# Side-chain replacements in a minibinder against a Ruminococcus WG repeat-containing protein

The target was a WG repeat-containing protein from Ruminococcus, or possibly one domain of it: MVKNIKLHKNALYINDELITFDFDIDTLIVMDDKIIVLLDIPYDSSELDNIYAVNLSGKIIWRIEKVAKKFPKLRHDPYAGISMLDDKLLARQFYGQRYLIDPATGKIIERYTVGRDW

The starting design was a 93-residue minibinder: SSAKSLKEAGEEMKGLFGPKYNDYIDKFVKFVMENGEAQVTFNDTSLPLDERIEKVAKMFMKAADISSLSQEEKEPLFRGLFYLLKDFAKAQQ

Modelled complex:
Amino acid sequence: MVKNIKLHKNALYINDELITFDFDIDTLIVMDDKIIVLLDIPYDSSELDNIYAVNLSGKIIWRIEKVAKKFPKLRHDPYAGISMLDDKLLARQFYGQRYLIDPATGKIIERYTVGRDW
Amino acid sequence: SSAKSLKEAGEEMKGLFGPKYNDYIDKFVKFVMENGEAQVTFNDTSLPLDERIEKVAKMFMKAADISSLSQEEKEPLFRGLFYLLKDFAKAQQ
């Protein structure tokens, strides 16, 4: 069933509900019971963990697990993209870092790195 | 005017990253403007924007002579190229 979803910069309208974020919204993934939201955070920001899930009442259900606490010895950047990979959320950092996320909880299931041939 | 050019995005990126990478940024701007495969990739709407940008930046990193850069130096360069294209793409919306 199609939901009435409207996006304007940092504002997300879900049916008649409104939620705003501290940054503009980059990408949405609409699921049956929630919307996954990727925020567009500047590359020079110290902000990380820029993925949220909101329910259809406009309330935040979870924020993605803190990546720097789970992987403290790695350099991290804001996420630059999200997509679905089967029944998991794939979150991508610009420098080949990939994170599989449980869309029910926002927990990081797996981390891997894709090709840098330089 | 209403849309930032790729050259303008490149000049802004130089201001943020410092002069060490200026020549590479200029070469990247020229690469994107002149390389047909890069242009096809950048416009491939079957992929998310971040993946398109990443692929184009990877093409440059593989084609350019970056042998004088250490791995530590290649990361800031790649970051700059990625966000240069991201800023350009957002300005076209």

The site combined strand residues of the target, including Asp26, Ala80, Gly81 and Arg92, with loops carrying Asp40 and the aromatic residues Tyr43, Phe94, Tyr95 and Trp118. The binder met this surface mainly through helices 4 and 5, while helix 1 reached the target's Tyr43.

All structures and binding effects described here were computed, and none was tested by experiment. Each variant was built on and compared with the template, meaning the best design up to that point.

## Glutamate 51 to aspartate, glutamate 75 to aspartate and lysine 90 to phenylalanine

The calculation strongly disfavored this combination. The variant could not be placed reliably on the target, so its contacts were unknown. In the template, Glu51, Glu75 and Lys90 formed salt bridges with the target's Arg92, Arg75 and Asp40, respectively. Shortening two acids and removing a positive charge may have disrupted these pairs, but the effects could not be separated.

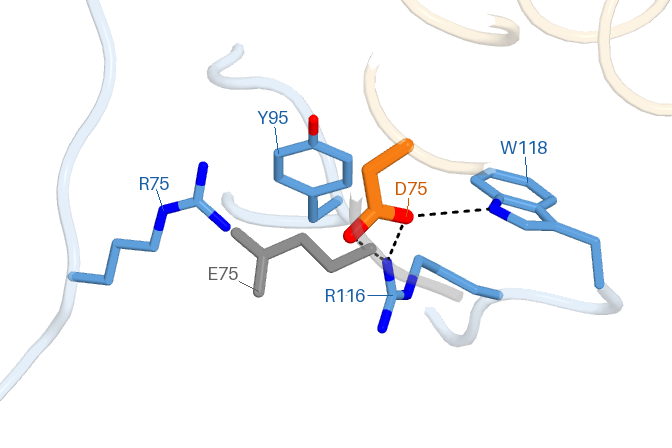
Glutamate 75 to aspartate, with the old side chain gray, the new one orange, and target Arg75, Tyr95, Arg116 and Trp118 blue. Here and below, any dashes link polar atoms that lie close in one sampled model; some don't hold up in repeat predictions, and the text doesn't count them.

## Glutamate 54 to valine

Predicted binding stayed about the same, and the template was retained. Glu54 in helix 4 had paired with target Arg98, whereas valine only grazed target Phe94. The binder's Ile66 also lost contact with target Trp118. The salt bridge at position 54 therefore appeared dispensable.

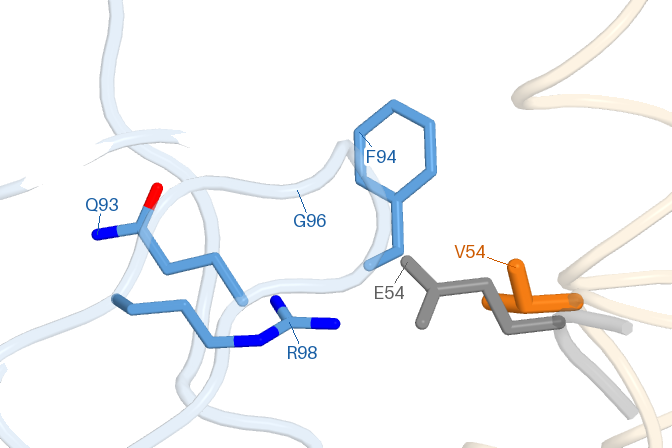
Glutamate 54 to valine, near target Phe94 and Arg98.

## Methionine 61 to leucine

The calculation was indifferent to this replacement, which was not kept. Both side chains rested against target Trp118 from helix 4, suggesting that either hydrophobic shape could cover this part of the ring.

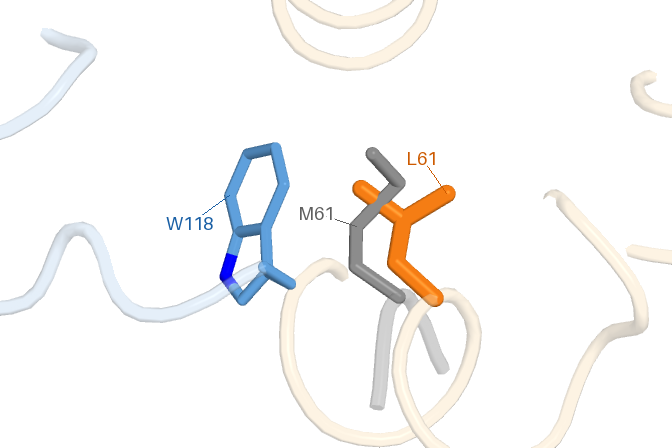
Methionine 61 to leucine, beside target Trp118.

## Glutamate 51 to tyrosine, lysine 86 to asparagine and lysine 90 to arginine

Together, these replacements were predicted to diminish binding. Tyr51 still lay against target Arg92 but could not form a salt bridge. In helix 5, Asn86 gave up lysine's bridges to target Asp26 and Asp40, while Arg90 touched both acids and bridged to Asp26 instead of Asp40. The net loss of charge pairing was a plausible cause, although no single replacement could be blamed.

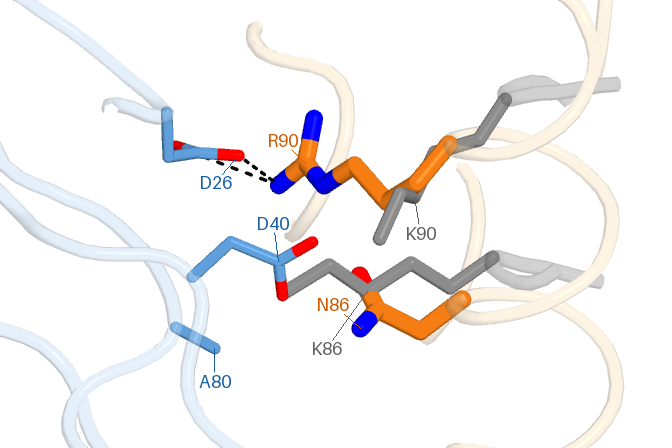
Lysine 90 to arginine and lysine 86 to asparagine, with target Asp26, Asp40 and Ala80.

## Tyrosine 83 to methionine

This variant was disfavored by the calculation. Tyr83 in helix 5 had packed against target Tyr43, while methionine made only a glancing contact with target Phe94. New interactions elsewhere, including a salt bridge from binder Glu75 to target Arg116, did not compensate. A broad, rigid ring probably suited the target's Tyr43 loop better than a flexible chain.

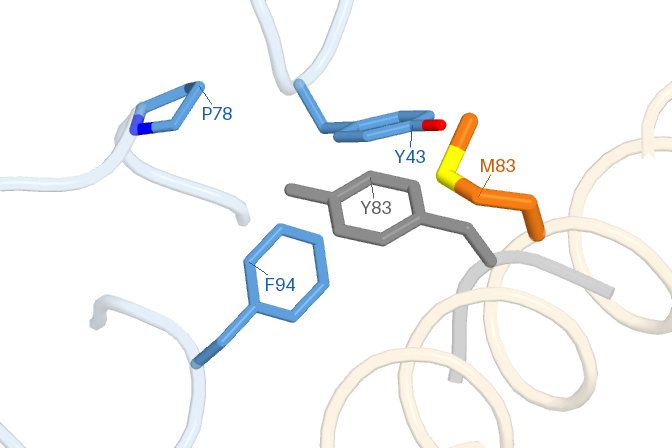
Tyrosine 83 to methionine, among target Tyr43, Pro78 and Phe94.

## Aspartate 50 to leucine, lysine 58 to tyrosine and arginine 79 to tyrosine

Predicted binding diminished sharply, and no dependable complex emerged. In the template, Asp50 and Arg79 had paired with target Arg92 and Asp77, and Lys58 had leaned on target Trp118. Three charges disappeared at once, so this variant alone could not show which mattered.

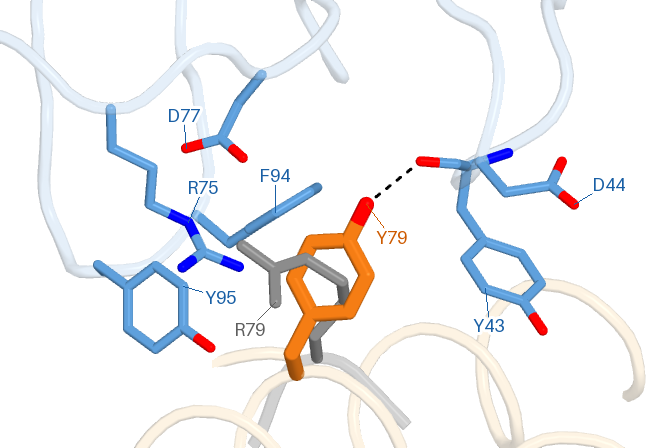
Arginine 79 to tyrosine, with target residues including Tyr43, Arg75, Asp77 and Phe94.

## Arginine 79 to phenylalanine

Phenylalanine here was predicted to diminish binding. From helix 5, its ring nestled among target Tyr43, Phe94 and Tyr95, but the salt bridge to target Asp77 was gone. The binder's Phe17 and Phe78 also lost contact with target Tyr43 and Tyr95, respectively. The added aromatic packing apparently did not repay the missing charge and the disturbance to other residues.

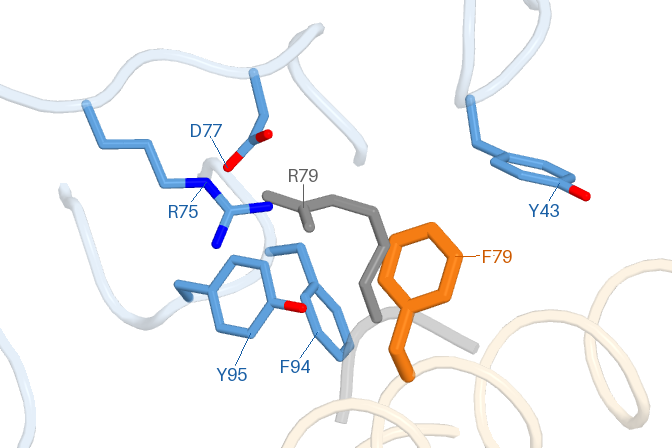
Arginine 79 to phenylalanine, near target Tyr43, Asp77, Phe94 and Tyr95.

## Glutamate 51 to lysine, tyrosine 83 to phenylalanine and lysine 86 to methionine

This set was heavily disfavored by the calculation, which left the binder's placement uncertain. Lys51 put a positive charge where glutamate had paired with target Arg92, Met86 removed the charge facing target Asp26 and Asp40, and Phe83 lacked tyrosine's hydroxyl. Poorer charge matching was a reasonable explanation, though an unproven one.

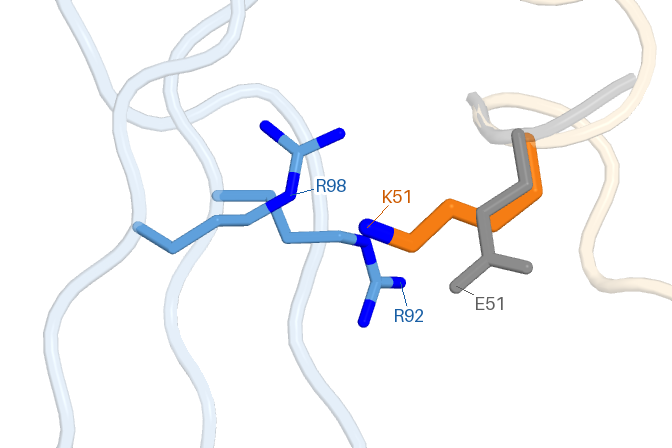
Glutamate 51 to lysine, with the variant overlaid on the template's pose beside target Arg92 and Arg98.

## Aspartate 50 to leucine

Even alone, this replacement was predicted to diminish binding greatly, and it yielded no trustworthy complex. Asp50 in helix 4 had fitted against the small target residues Ala80 and Gly81 while pairing with target Arg92. The bulkier, uncharged leucine probably suited neither role. It could have accounted for the result of the earlier triple variant containing Leu50, without showing that the other two replacements were harmless.

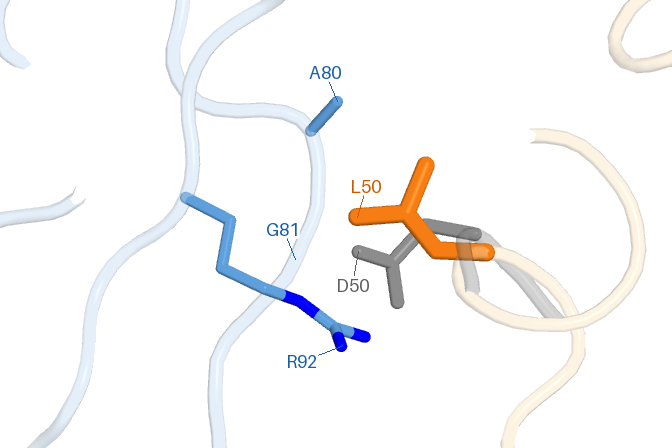
Aspartate 50 to leucine, with target Ala80, Gly81 and Arg92.

## Isoleucine 66 to tryptophan

The larger residue was disfavored by the calculation. Ile66, in a binder loop, had touched target Trp118, but tryptophan found no lasting contact with the target. Binder Phe78 also came away from target Phe94. The extra bulk seemed to unsettle existing packing without supplying any of its own.

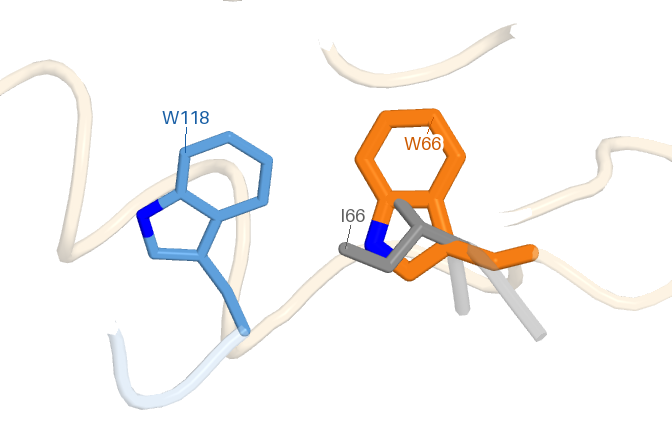
Isoleucine 66 to tryptophan, shown with target Trp118.

## Methionine 13 to tyrosine

This replacement made little difference to predicted binding and was set aside. Met13 in helix 1 had only brushed target Tyr43, and tyrosine packed against it more fully. Closer contact at this position was thus not enough to improve the design.

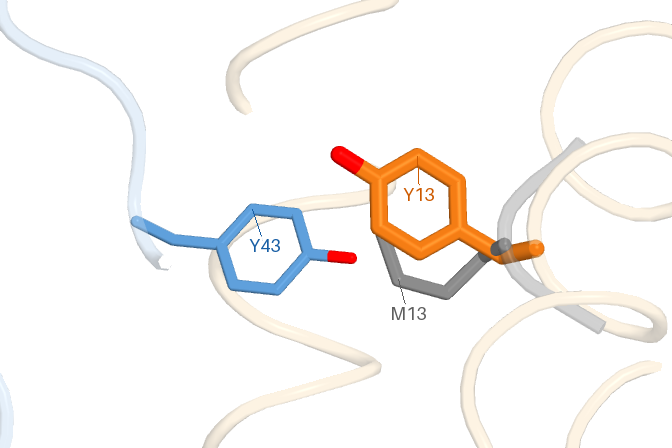
Methionine 13 to tyrosine, beside target Tyr43.

## Aspartate 50 to leucine, glutamate 51 to histidine and arginine 79 to glycine

The calculation disfavored this variant by a wide margin and gave no reliable bound arrangement. Both binder acids that had paired with target Arg92 were removed. Gly79 offered no side chain to target Asp77 or Phe94, and glycine also tends to destabilize helices. Since Leu50 alone had been severely disfavored, any further cost of the other two could not be judged.

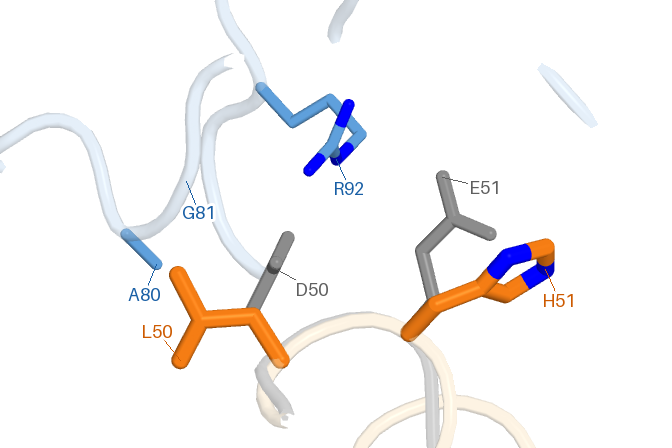
Aspartate 50 to leucine and glutamate 51 to histidine, overlaid on the template's pose near target Ala80, Gly81 and Arg92.

## Lysine 74 to aspartate

Despite the charge reversal, predicted binding was essentially unchanged, and the template stayed. Lys74 in helix 5 had lain against target Trp118, whereas aspartate had no consistent partner. Target Phe94 lost contact with binder Phe78 and Arg79 but gained it with binder Asp50 and Ile53, so losses and gains may have balanced.

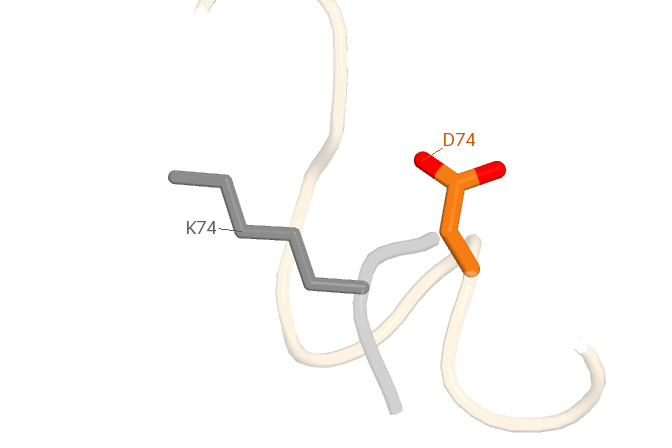
Lysine 74 to aspartate, with the template overlaid on the variant's pose and no target residue near enough to draw.

## Aspartate 50 to glutamate, serine 70 to threonine and phenylalanine 78 to tyrosine

These conservative replacements were predicted to diminish binding severely, leaving no credible model of the interface. Glu50 kept the charge but lengthened the side chain that had fitted against target Ala80 and Gly81. Tyr78 added a hydroxyl to a ring that had sat among target Phe94, Tyr95 and Trp118. Either seemed a likelier cause than the change at loop position 70, which had lacked a stable target contact, but none was tested alone.

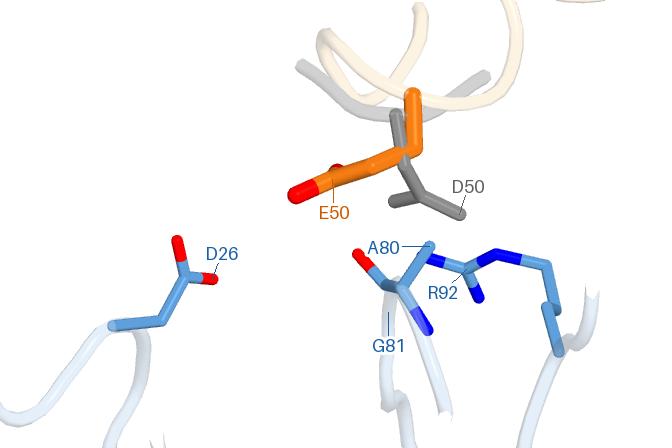
Aspartate 50 to glutamate, with target Asp26, Ala80, Gly81 and Arg92.

## Valine 40 to alanine

The calculation favored this variant, and it became the template. Neither valine nor alanine at this helix 3 position made persistent contact with the target. Elsewhere, binder Arg79 gained packing against target Tyr43, and binder Lys58 eased away from target Trp118. The smaller residue may have let the helices settle differently, but the contacts did not clearly explain the gain.

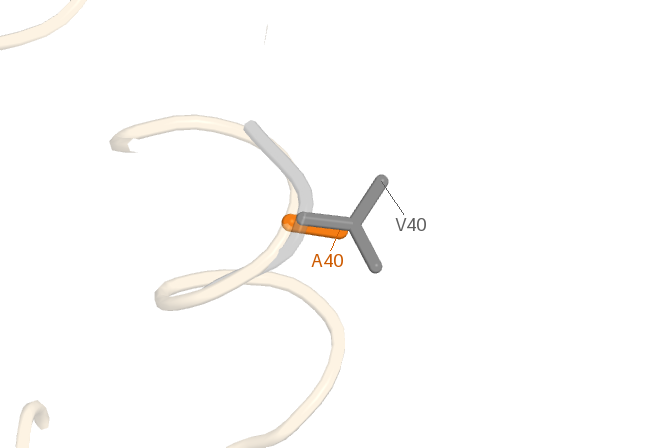
Valine 40 to alanine in the binder, with no target residue close enough to draw.

## Aspartate 50 to threonine

On the new template, threonine was strongly disfavored by the calculation, and the binder's position could not be established. Threonine is close to aspartate in size, but it is neutral and branches near the backbone. Together with the leucine result, this suggested that position 50 needed aspartate's charge for target Arg92, its shape against target Ala80 and Gly81, or both.

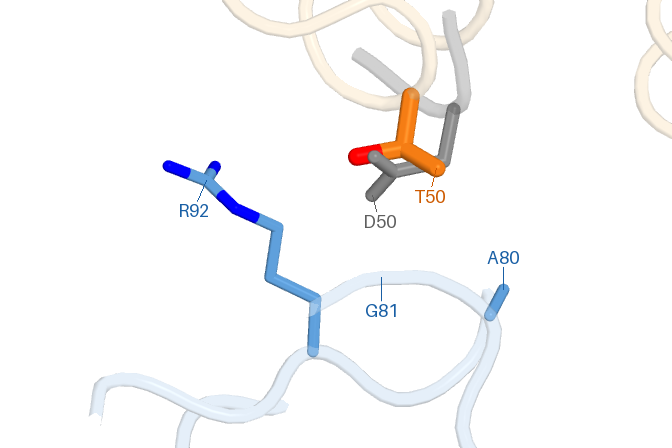
Aspartate 50 to threonine, near target Ala80, Gly81 and Arg92.

## Arginine 79 to lysine

Lysine was predicted to boost binding and joined Ala40 in the template. Like arginine, it packed against target Tyr43 and Phe94 and formed a salt bridge with target Asp77, so the contacts offered no direct explanation. Its slimmer tip may have fitted more easily between the rings while preserving the charge that phenylalanine had lacked.

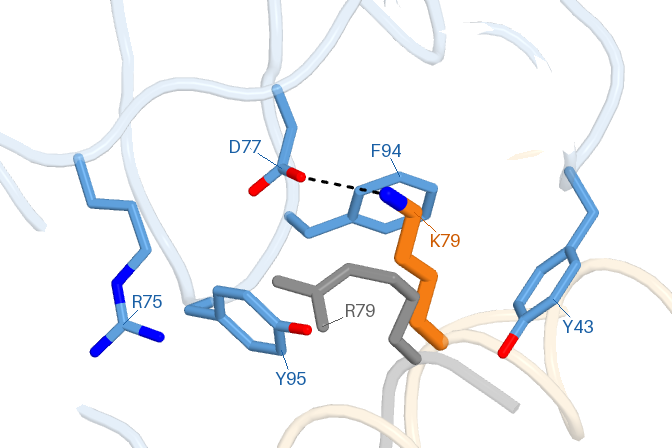
Arginine 79 to lysine, among target Tyr43, Arg75, Asp77, Phe94 and Tyr95.

## Phenylalanine 17 to methionine, glutamate 54 to valine and lysine 58 to aspartate

This combination was favored by the calculation, and all three replacements entered the template. Met17 maintained helix 1 packing against target Tyr43. In helix 4, Val54 traded the salt bridge with target Arg98 for contact with target Phe94, and Asp58 hydrogen-bonded to target Trp118, where lysine's packing had varied between models.

Binder Met13, Pro48 and Phe78 also gained packing against target Tyr43, Arg92 and Phe94, respectively, while binder Glu75 lost its hold on target Arg116 and a backbone hydrogen bond with target Tyr95. Val54 alone had been neutral on the starting design, and the gain could be credited only to the set.

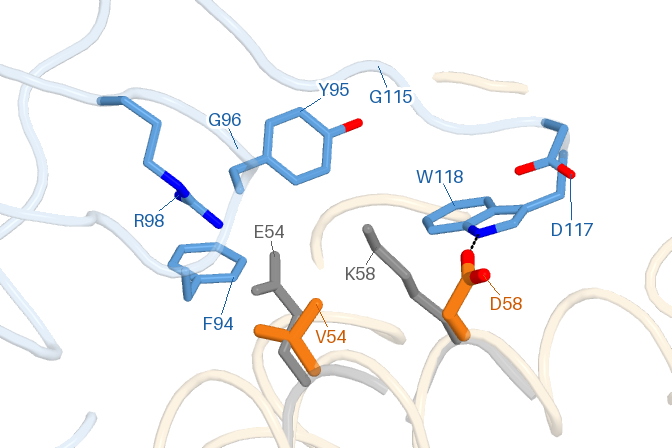
Lysine 58 to aspartate and glutamate 54 to valine, with target residues including Phe94, Arg98 and Trp118.

## Phenylalanine 82 to tyrosine

The calculation showed no clear preference, so phenylalanine remained. Tyr82 in helix 5 kept the contact with target Phe94 but lost the one with target Ala80. Its neighbor Tyr83 gained a hydrogen bond to the backbone of target Ile41, which may have offset that loss.

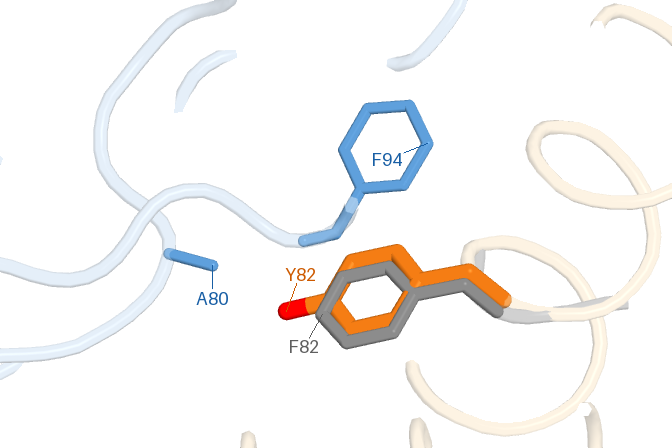
Phenylalanine 82 to tyrosine, beside target Ala80 and Phe94.

## The final design

The best design carried five replacements: phenylalanine 17 to methionine, valine 40 to alanine, glutamate 54 to valine, lysine 58 to aspartate and arginine 79 to lysine. The calculation strongly favored it over the starting design, and its interface was modeled with confidence.

Its sequence was: SSAKSLKEAGEEMKGLMGPKYNDYIDKFVKFVMENGEAQATFNDTSLPLDERIVKVADMFMKAADISSLSQEEKEPLFKGLFYLLKDFAKAQQ

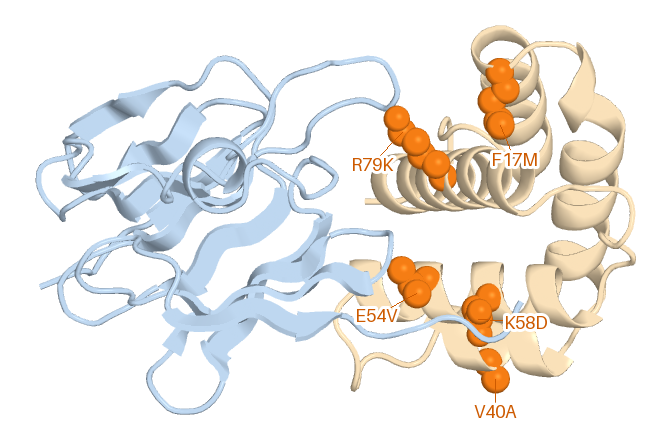
The final complex, with the target pale blue, the binder pale orange, and side chains that differ from the start as orange spheres.

## What the predictions favored against this target

The clearest preference was for aspartate at binder position 50, set against target Ala80 and Gly81 and paired with target Arg92. Other charge pairs joined binder Glu51 to target Arg92, binder Glu75 to target Arg75, and binder Lys86 and Lys90 to the target's Asp26 and Asp40 patch. Support for these was less direct, because they were changed only in combinations.

The target's aromatic loops were covered by binder Phe78, Phe82 and Tyr83, helped by Val54 and the hydrophobic residues at 13, 16 and 17. Lysine was preferred at binder position 79. Around target Trp118, the predictions accepted methionine or leucine at binder position 61, and a hydrogen-bonding aspartate at 58 belonged to a favored set. Away from the interface, alanine was favored over valine at binder position 40.

The predictions argued against replacing the binder's Asp50, removing several charge pairs together, or introducing methionine at 83, phenylalanine at 79 or tryptophan at 66. Matched charges and closely fitting side chains generally fared better than added aromatic bulk.